# Side-chain swaps in a nanobody against a bacterial response regulator receiver protein

The target is a bacterial response regulator receiver protein.

Target sequence: MKEKTILLVEDSEDDVFFFQRALNRKGAKYPVQVAMDGDEAVNYLSGKGAFSDRTRHPLPDLIFLDIQMPRMNGHEVLRWIREQPELRTIPVVILSTSSQPIDIQRANAAGGNAYLLKTSNSEKFGTILDHTLYFWLEANQRLA

Starting nanobody, numbered sequentially rather than by an antibody scheme: EVQLVESGGGLVQAGGSLRLSCVASGIDIGMHILAWYRQPPGNERDWVATISGQATAYADSVKGRFTVSRDNAKNTLYLQMNSLEPEDTATYYCWDSSTDIWGQGTLVTVSS

This is the structural model for those sequences.
């Protein structure tokens, strides 16, 4: 009964709250760890500093990544993840407000696995998240 | 304007095959989480298959018989349905879960 863990990389406290609220509407099934910027995400994934206790901060089974962050944009974080042998197979779902093809192409080129448009409708976002979690954490035949 | 349009449905005899298409316009679906659902007459929509990147998942009732795929150059999602049974009779819908957009559906009728 290994508990699956989600990492949300998001620099907006309001967006973190909205994400967690959307999941709670569907009966939160998985613990959500939060990194508030790209540097914190790298430290979390590297097990540095406060994140060295892997019982409290397990490596995630799924990452949601806001592609637009002030100090280190999400494309740089994603590329870094894909360069790390122990992390490169973790699924990464990109969160963005942009539906423009160029932004989707950039996310794909950086190694993203999926792209989700943010929505202000909590119920709809919760439904999308529930399907996404089921696919990547339970039904996905890609991982063993 | 963003649209998903299914096609390829029709009447087929049990044991036959059909290939459904879902053509997207107004969006690039290359990284989207795409699914097929079906609604048998008088019933709720049931999940059939999902694809994201190269990863796929199937409902138990269709495993081994149905294959989901996509052609990013044509912005099209496919469902190859083999060994069809009368219980596969339904309206088939494509869903882009990344944007929460549904197609209008295509009817598949499997006769015995």
């Amino acid at each position: 009964m290994k508990e699956k863990t989600i990492l949300l990389v998001e620099d907006s406290e309001d967006d973190v709250f909205f994400f967690q609220r959307a999941l709670n509407r569907k009966g939160a099934k998985y613990p959500v760890q939060v990194a508030m910027d790209g540097d914190e995400a790298v430290n979390y994934l590297s097990g540095k500093g406060a994140f060295s206790d892997r019982t409290r901060h397990p490596l995630p089974d799924l990452i949601f990544l806001d592609i637009q962050m002030p100090r280190m944009n999400g494309h740089e974080v994603l590329r870094w993840i894909r360069e790390q042998p122990e992390l490169r197979t973790i699924p990464v779902v990109i969160l963005s407000t942009s539906s423009q093809p160029i932004d989707i192409q950039r996310a794909n080129a950086a190694g993203g696995n999926a792209y989700l448009l943010k929505t202000s409708n909590s119920e709809k976002f919760g439904t999308i998240l529930d399907h996404t979690l089921y696919f990547w954490l339970e039904a996905n035949q890609r991982l063993a | 304007e963003v649209q998903l349009v299914e096609s390829g449905g029709g009447l087929v005899q049990a044991g036959g095959s059909l290939r459904l298409s879902c053509v997207a316009s107004g969006i690039d679906i290359g990284m989207h989480i795409l699914a097929w659902y079906r609604q048998p007459p008088g019933n709720e929509r049931d999940w059939v298959a999902t694809i994201s990147g190269q990863a796929t998942a199937y409902a138990d009732s269709v495993k081994g018989r149905f294959t989901v795929s996509r052609d990013n150059a044509k912005n099209t999602l496919y469902l190859q349905m083999n060994s069809l049974e009368p219980e596969d009779t339904a309206t088939y819908y494509c869903w882009d879960s990344s944007t929460d957009i549904w197609g209008q559906g295509t009817l598949v009728t499997v006769s015995s």

All structures and binding outcomes here are computed predictions, not measurements.

## Ala55→Gly and Ser98→Leu

The starting nanobody is the first template. Its Ala55, in CDR2, touches the target's Phe135, Trp136 and Arg142. Its Ser98, in CDR3, lies against target Leu116 and hydrogen-bonds to the backbone of Tyr115 and Leu117.

The predicted effect of these swaps on binding is a reduction. The mutant cannot be placed reliably on the target. Glycine removes a contacting methyl group and leucine removes a hydroxyl, so either could be responsible.

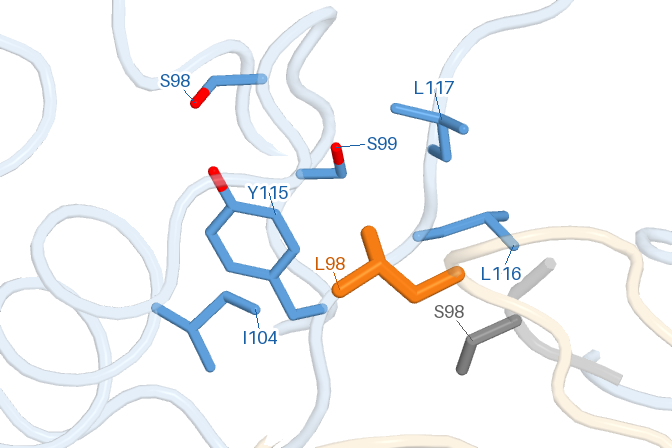
Ser98→Leu near the target's Tyr115, Leu116 and Leu117, with the old side chain gray, the new one orange and target residues blue. These views use one predicted model apiece and draw its polar contacts as dashes; a bond that most other predictions lack is treated as absent in the text.

## Asp100→Thr

Asp100, in CDR3, rests against the target's Ile128.

The computed outcome is a loss of binding, with no dependable pose. Threonine is uncharged and branches close to the backbone. Aspartate's charge may suit the nearby target Lys124, although the contacts do not establish this.

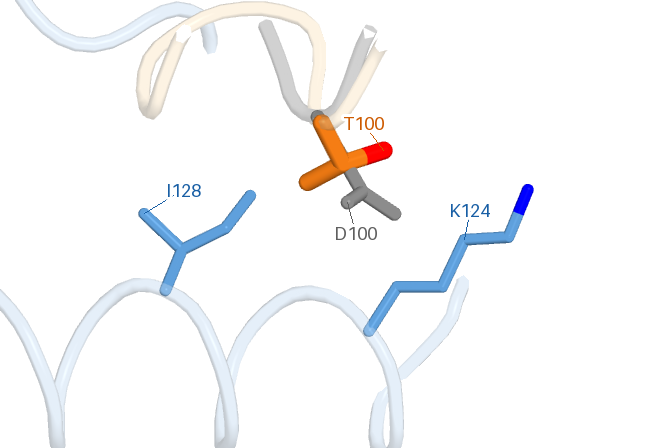
Asp100→Thr, overlaid on the template's pose, with the target's Lys124 and Ile128.

## Met31→Tyr and Asp100→Glu

Met31, in CDR1, nestles among the target's Ile104, Ala107, Asn108, Gly112, Ala114 and Tyr115, and forms a backbone hydrogen bond with Tyr115. The nanobody's Asp100 touches target Ile128.

Modeling suggests that this mutant loses affinity, and its position becomes uncertain. A rigid ring may fit poorly where flexible methionine sits, but the longer acid at position 100 could also be the cause.

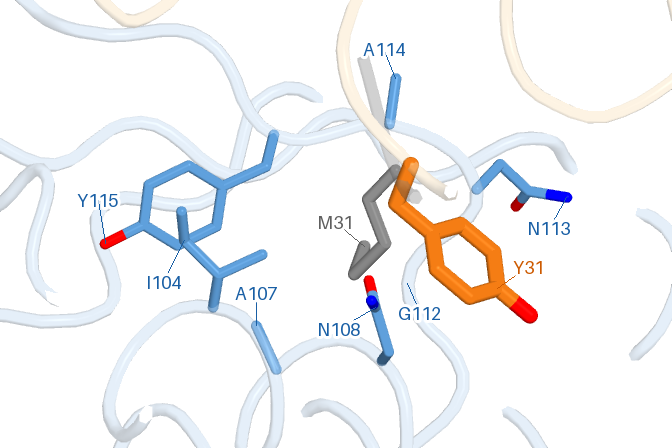
Met31→Tyr among the target's Ile104, Ala107, Asn108 and Tyr115.

## Tyr58→Phe

Tyr58, in CDR2, has no consistent contact with the target.

Judged against the template, the predicted effect is neutral. Phe58 only grazes the target's Gln141, which suggests that the missing hydroxyl contributes little. The swap is not kept.

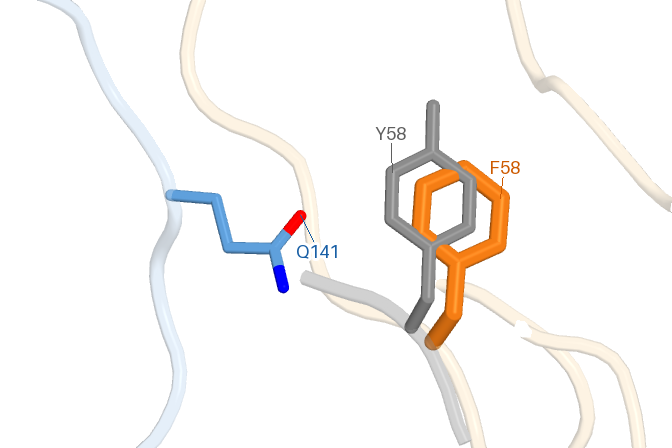
Tyr58→Phe beside the target's Gln141.

## Ser97→Arg

Ser97, in CDR3, lightly brushes the target's Leu116, Ile128 and His131.

The swap leads to a predicted loss of binding, and no clear binding mode emerges. A long, charged side chain is probably hard to accommodate in this largely nonpolar space.

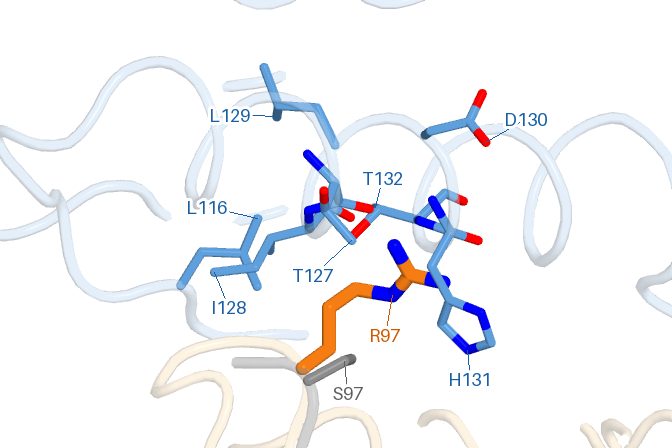
Ser97→Arg, overlaid on the template's pose, with the target's Leu116, Ile128 and His131.

## Ala55→Ile

The methyl group of the nanobody's Ala55 meets the target's Phe135, Trp136 and Arg142.

With isoleucine there, the nanobody is expected to lose affinity, and its placement is unreliable. Although aromatic neighbors often welcome a hydrophobic group, branching so near the backbone may crowd them.

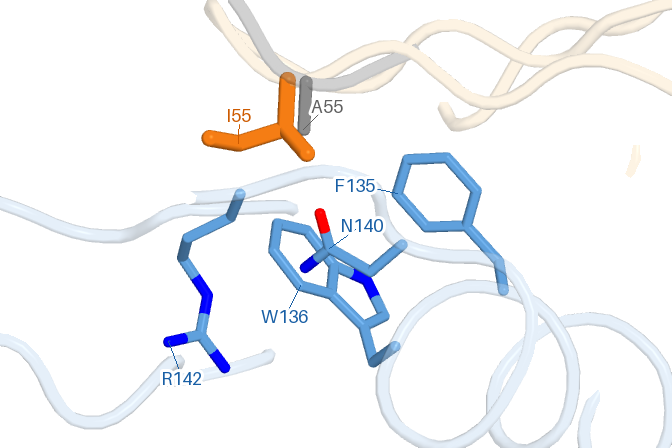
Ala55→Ile with the target's Phe135, Trp136 and Arg142.

## Thr50→Ile and Ile51→Ala

In CDR2, Thr50 hydrogen-bonds to the target's His131 and leans on Phe135. The nanobody's Ile51 makes only glancing contact with that phenylalanine.

The modeled effect on binding is a reduction, leaving no trustworthy pose. Isoleucine cannot supply threonine's hydrogen bond, while alanine at 51 may weaken the loop's internal support. This mutant does not separate the two.

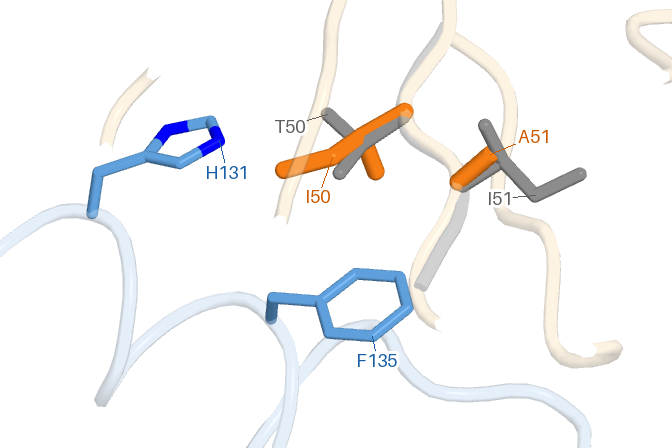
Thr50→Ile and Ile51→Ala, overlaid on the template's pose, with the target's His131 and Phe135.

## Ile33→Leu

Ile33, in CDR1, sits against the target's Ala114 and Thr132.

The predicted outcome is no real change in binding. Leu33 contacts target Phe135 instead, so an isomer of the same size seems to trade one contact patch for a comparable one. The template keeps isoleucine.

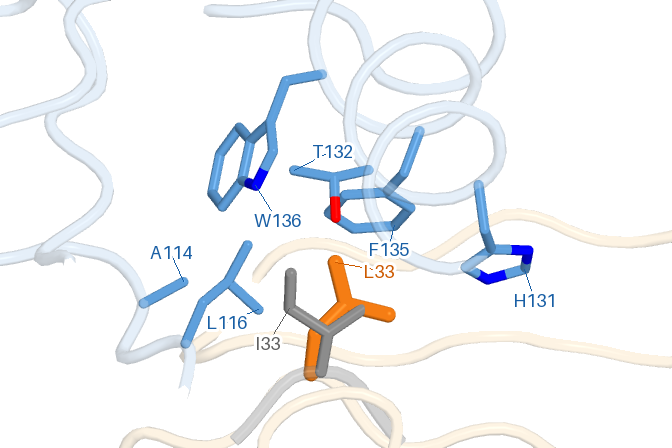
Ile33→Leu with the target's Ala114, Thr132 and Phe135.

## Thr50→Asp and Asp100→Trp

The nanobody's Thr50 engages target His131 through its hydroxyl and touches Phe135, while its Asp100 lies beside target Ile128.

Modeling suggests a fall in affinity, and the mutant finds no convincing position. Burying a carboxylate beside an aromatic ring may be costly, as may replacing a small acid with bulky tryptophan. Neither swap can be singled out.

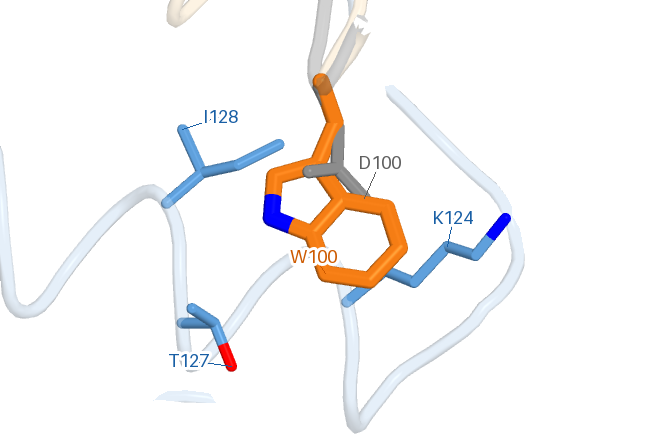
Asp100→Trp, overlaid on the template's pose, with the target's Lys124, Thr127 and Ile128.

## Ser52→Ala

Ser52, in CDR2, hydrogen-bonds to the backbone of the target's Asn113 and lies against Phe135 and Trp136.

The predicted effect on binding is a large improvement. Ala52 gives up the hydrogen bond but keeps the aromatic contacts. A buried hydroxyl must shed its water, and here the bond probably does not repay that cost, whereas a methyl group suits the rings. This mutant becomes the template.

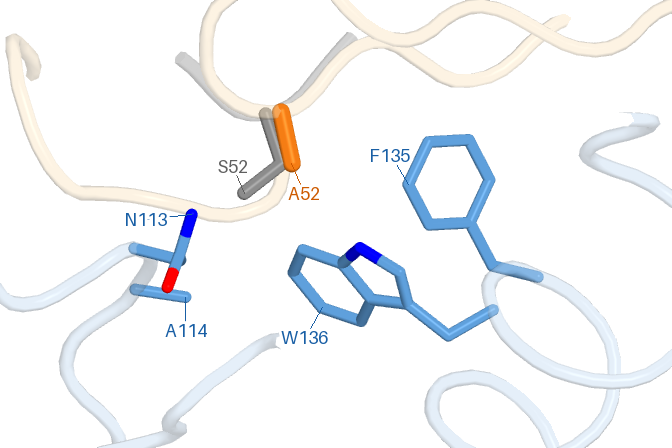
Ser52→Ala with the target's Asn113, Phe135 and Trp136.

## Thr50→Ser

In the new template, Thr50 touches the target's His131 and Phe135 and hydrogen-bonds to the histidine.

The computed outcome is a gain in binding. Ser50 preserves the hydrogen bond and the Phe135 contact. The nanobody's Ser97 now settles against target His131, while its Ile33 loses touch with target Leu116. Removing a methyl group may let the surfaces fit more closely around the histidine. The swap is carried forward.

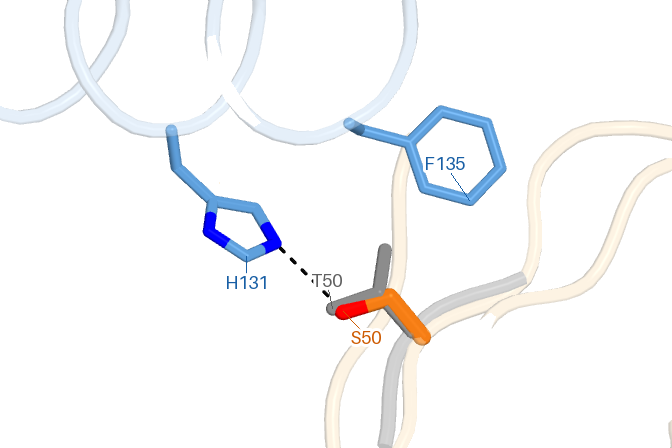
Thr50→Ser with the target's His131 and Phe135.

## Ile33→Met

The nanobody's Ile33 still contacts the target's Ala114 and Thr132.

With methionine, the model predicts lower affinity. Met33 keeps those partners and also reaches target Phe135 and Trp136. The nanobody's Thr56 gains a backbone hydrogen bond with target Gln141, but its Ser97 slips away from target His131. The contacts do not readily explain the loss, though the longer side chain may shift its neighbors. Isoleucine stays.

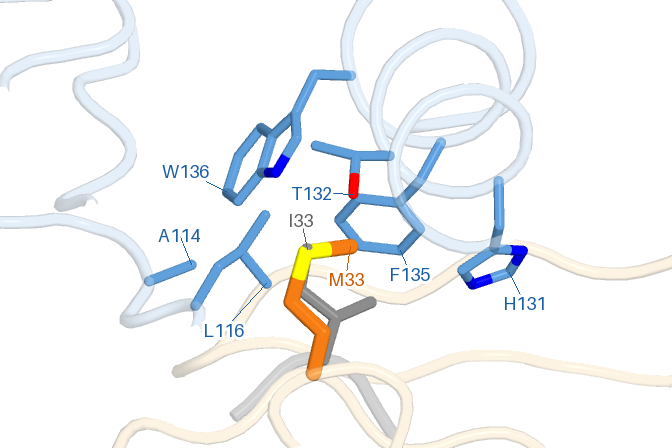
Ile33→Met with the target's Ala114, Thr132, Phe135 and Trp136.

## Ala55→Arg and Ser97→Val

The template's Ala55 touches target Phe135 and Trp136, and its Ser97 touches target His131.

The predicted effect of the pair is an improvement. Arg55 keeps the aromatic contacts and extends to the target's Gln141 and Leu143, while Val97 adds target Ile128. The nanobody's Gln54 and Thr56 form backbone hydrogen bonds with target Ala144 and Arg142, respectively. Its Ile33 regains target Leu116, and its Ala57 leaves target Ala139.

Arginine, unbranched near the backbone, may thread toward the target's C-terminal tail in a way isoleucine cannot. Compact, nonpolar valine plausibly suits the space beside Ile128. The credit cannot be divided, and both swaps enter the template.

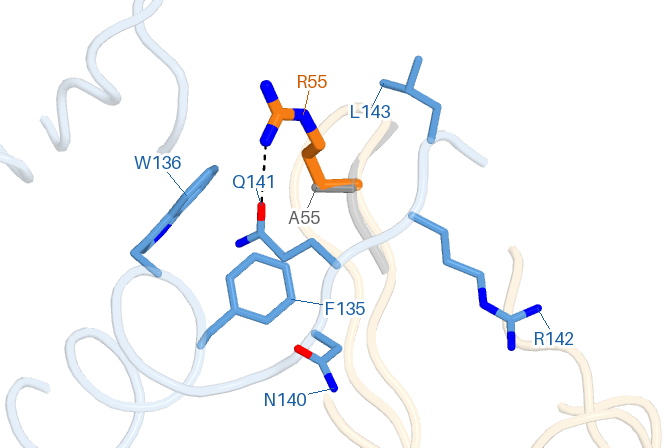
Ala55→Arg with the target's Phe135, Trp136, Gln141 and Leu143.

## Thr99→Ile

Thr99, in CDR3, rests on the target's Leu117.

The modeled outcome is essentially unchanged binding. Ile99 holds the same contact, and the nanobody's Trp95 picks up target Ile128. Both threonine and isoleucine are β-branched, so shape may matter more than polarity here. The swap is not retained.

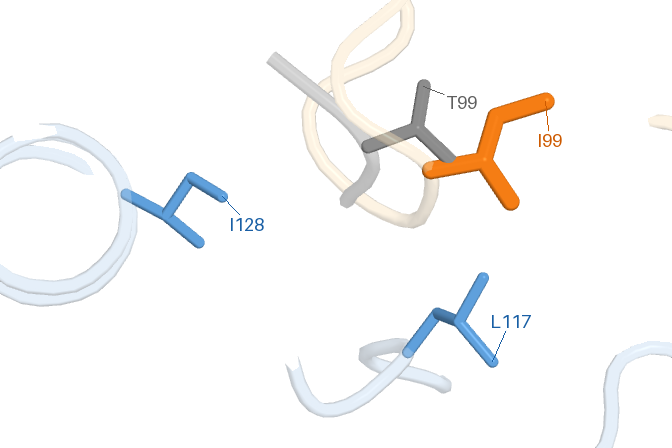
Thr99→Ile with the target's Leu117 and Ile128.

## Gly30→Leu and Gln54→Gly

Gly30, in CDR1, makes no lasting contact with the target. Gln54, in CDR2, forms a backbone hydrogen bond with the target's Ala144.

Modeling suggests that the nanobody gains affinity from these swaps. Leu30 adds a hydrophobic contact with target Ile104, and Gly54 keeps the bond to Ala144, which needs no side chain. The gain could come from the added nonpolar surface, from glycine easing the loop's turn, or from both. This mutant is the new template.

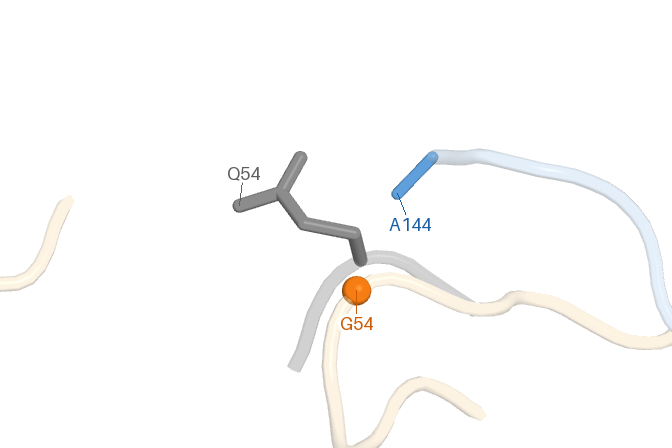
Gln54→Gly beside the target's Ala144.

## Ala57→Leu and Ser98→Ala

Ala57, in CDR2, touches the target's Phe135. The nanobody's Ser98 contacts target Leu116 and hydrogen-bonds to the backbone of Tyr115 and Leu117.

Against the template, the predicted effect is a large reduction in binding. Ala98 keeps the Leu116 contact and the bond with Leu117 but loses the bond to Tyr115. Leu57 adds target Tyr134. The nanobody's Arg55 leaves target Gln141 and Leu143 and bonds to the backbone of Phe135, while its Gly54 releases target Ala144. The missing hydroxyl and the loosened hold on the tail may both contribute. Neither swap is kept.

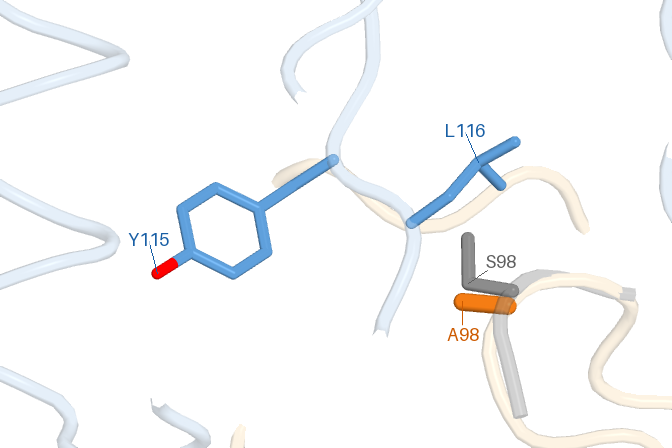
Ser98→Ala with the target's Tyr115 and Leu116.

## Ser50→Val

The nanobody's Ser50 hydrogen-bonds to the target's His131 and touches Phe135.

The computed outcome is a large loss of binding. Val50 still meets Phe135 but cannot bond to the histidine. The nanobody's Val97 also loses target His131, and its Thr56 loses target Ala144. Since valine resembles threonine in shape but lacks a hydroxyl, the hydrogen bond appears important, with bulk a lesser concern. Serine remains.

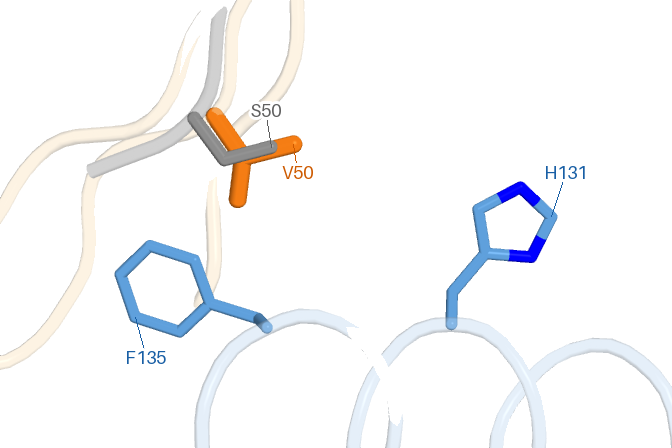
Ser50→Val with the target's His131 and Phe135.

## Gly54→Arg and Ala57→Leu

The template's Gly54 bonds through its backbone to target Ala144, and its Ala57 touches target Phe135.

Modeling suggests that this mutant loses affinity. Arg54 finds no stable partner, while Leu57 spreads onto the target's Tyr134 and Ala139. The nanobody's Thr56 loses its bond to target Arg142. Its Arg55 again abandons target Gln141 and Leu143, bonding to the backbone of Phe135 and touching Trp136. Both Leu57 mutants show this retreat, which suggests that bulk at 57 displaces the tail, though that swap is never tested alone. The template stands.

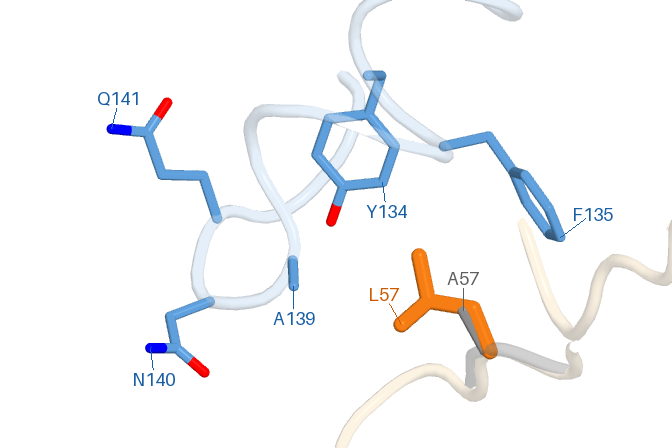
Ala57→Leu with the target's Tyr134, Phe135, Ala139 and Gln141.

## What this target wants from a binder

The best design carries Gly30→Leu, Thr50→Ser, Ser52→Ala, Gln54→Gly, Ala55→Arg and Ser97→Val. It is predicted to bind far better than the starting nanobody, and its interface is modeled with confidence.

Final sequence: EVQLVESGGGLVQAGGSLRLSCVASGIDILMHILAWYRQPPGNERDWVASIAGGRTAYADSVKGRFTVSRDNAKNTLYLQMNSLEPEDTATYYCWDVSTDIWGQGTLVTVSS

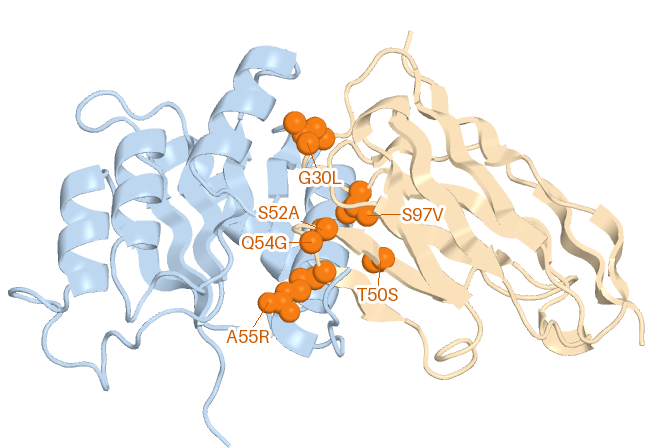
The whole final complex, with the target pale blue, the nanobody pale orange and side chains that differ from the start as orange spheres.

The predictions favor small side chains facing the target's His131, Phe135 and Trp136. Nanobody position 50 does best with serine, whose hydroxyl bonds to the histidine, and position 52 with nonpolar alanine. The nanobody's Tyr37, Trp47 and Trp95 also gather around that histidine.

Nonpolar target patches appear to suit aliphatic partners: Leu30 and Met31 near target Ile104, isoleucine or leucine at 33, and Val97 beside target Ile128. The favored designs also hydrogen-bond to exposed target backbone. The nanobody's Met31 and Ser98 hold the Tyr115–Leu117 strand, while its Gly54 and Thr56 hold the tail, with Arg55 lying alongside. Asp100 is best left beside target Lys124 and Ile128.

The predictions disfavor valine at 50, methionine at 33, isoleucine at 55, arginine at 97 and threonine at 100. On the weaker evidence of paired swaps, they also discourage enlarging Ala57, putting tyrosine at 31 or removing the hydroxyl of Ser98.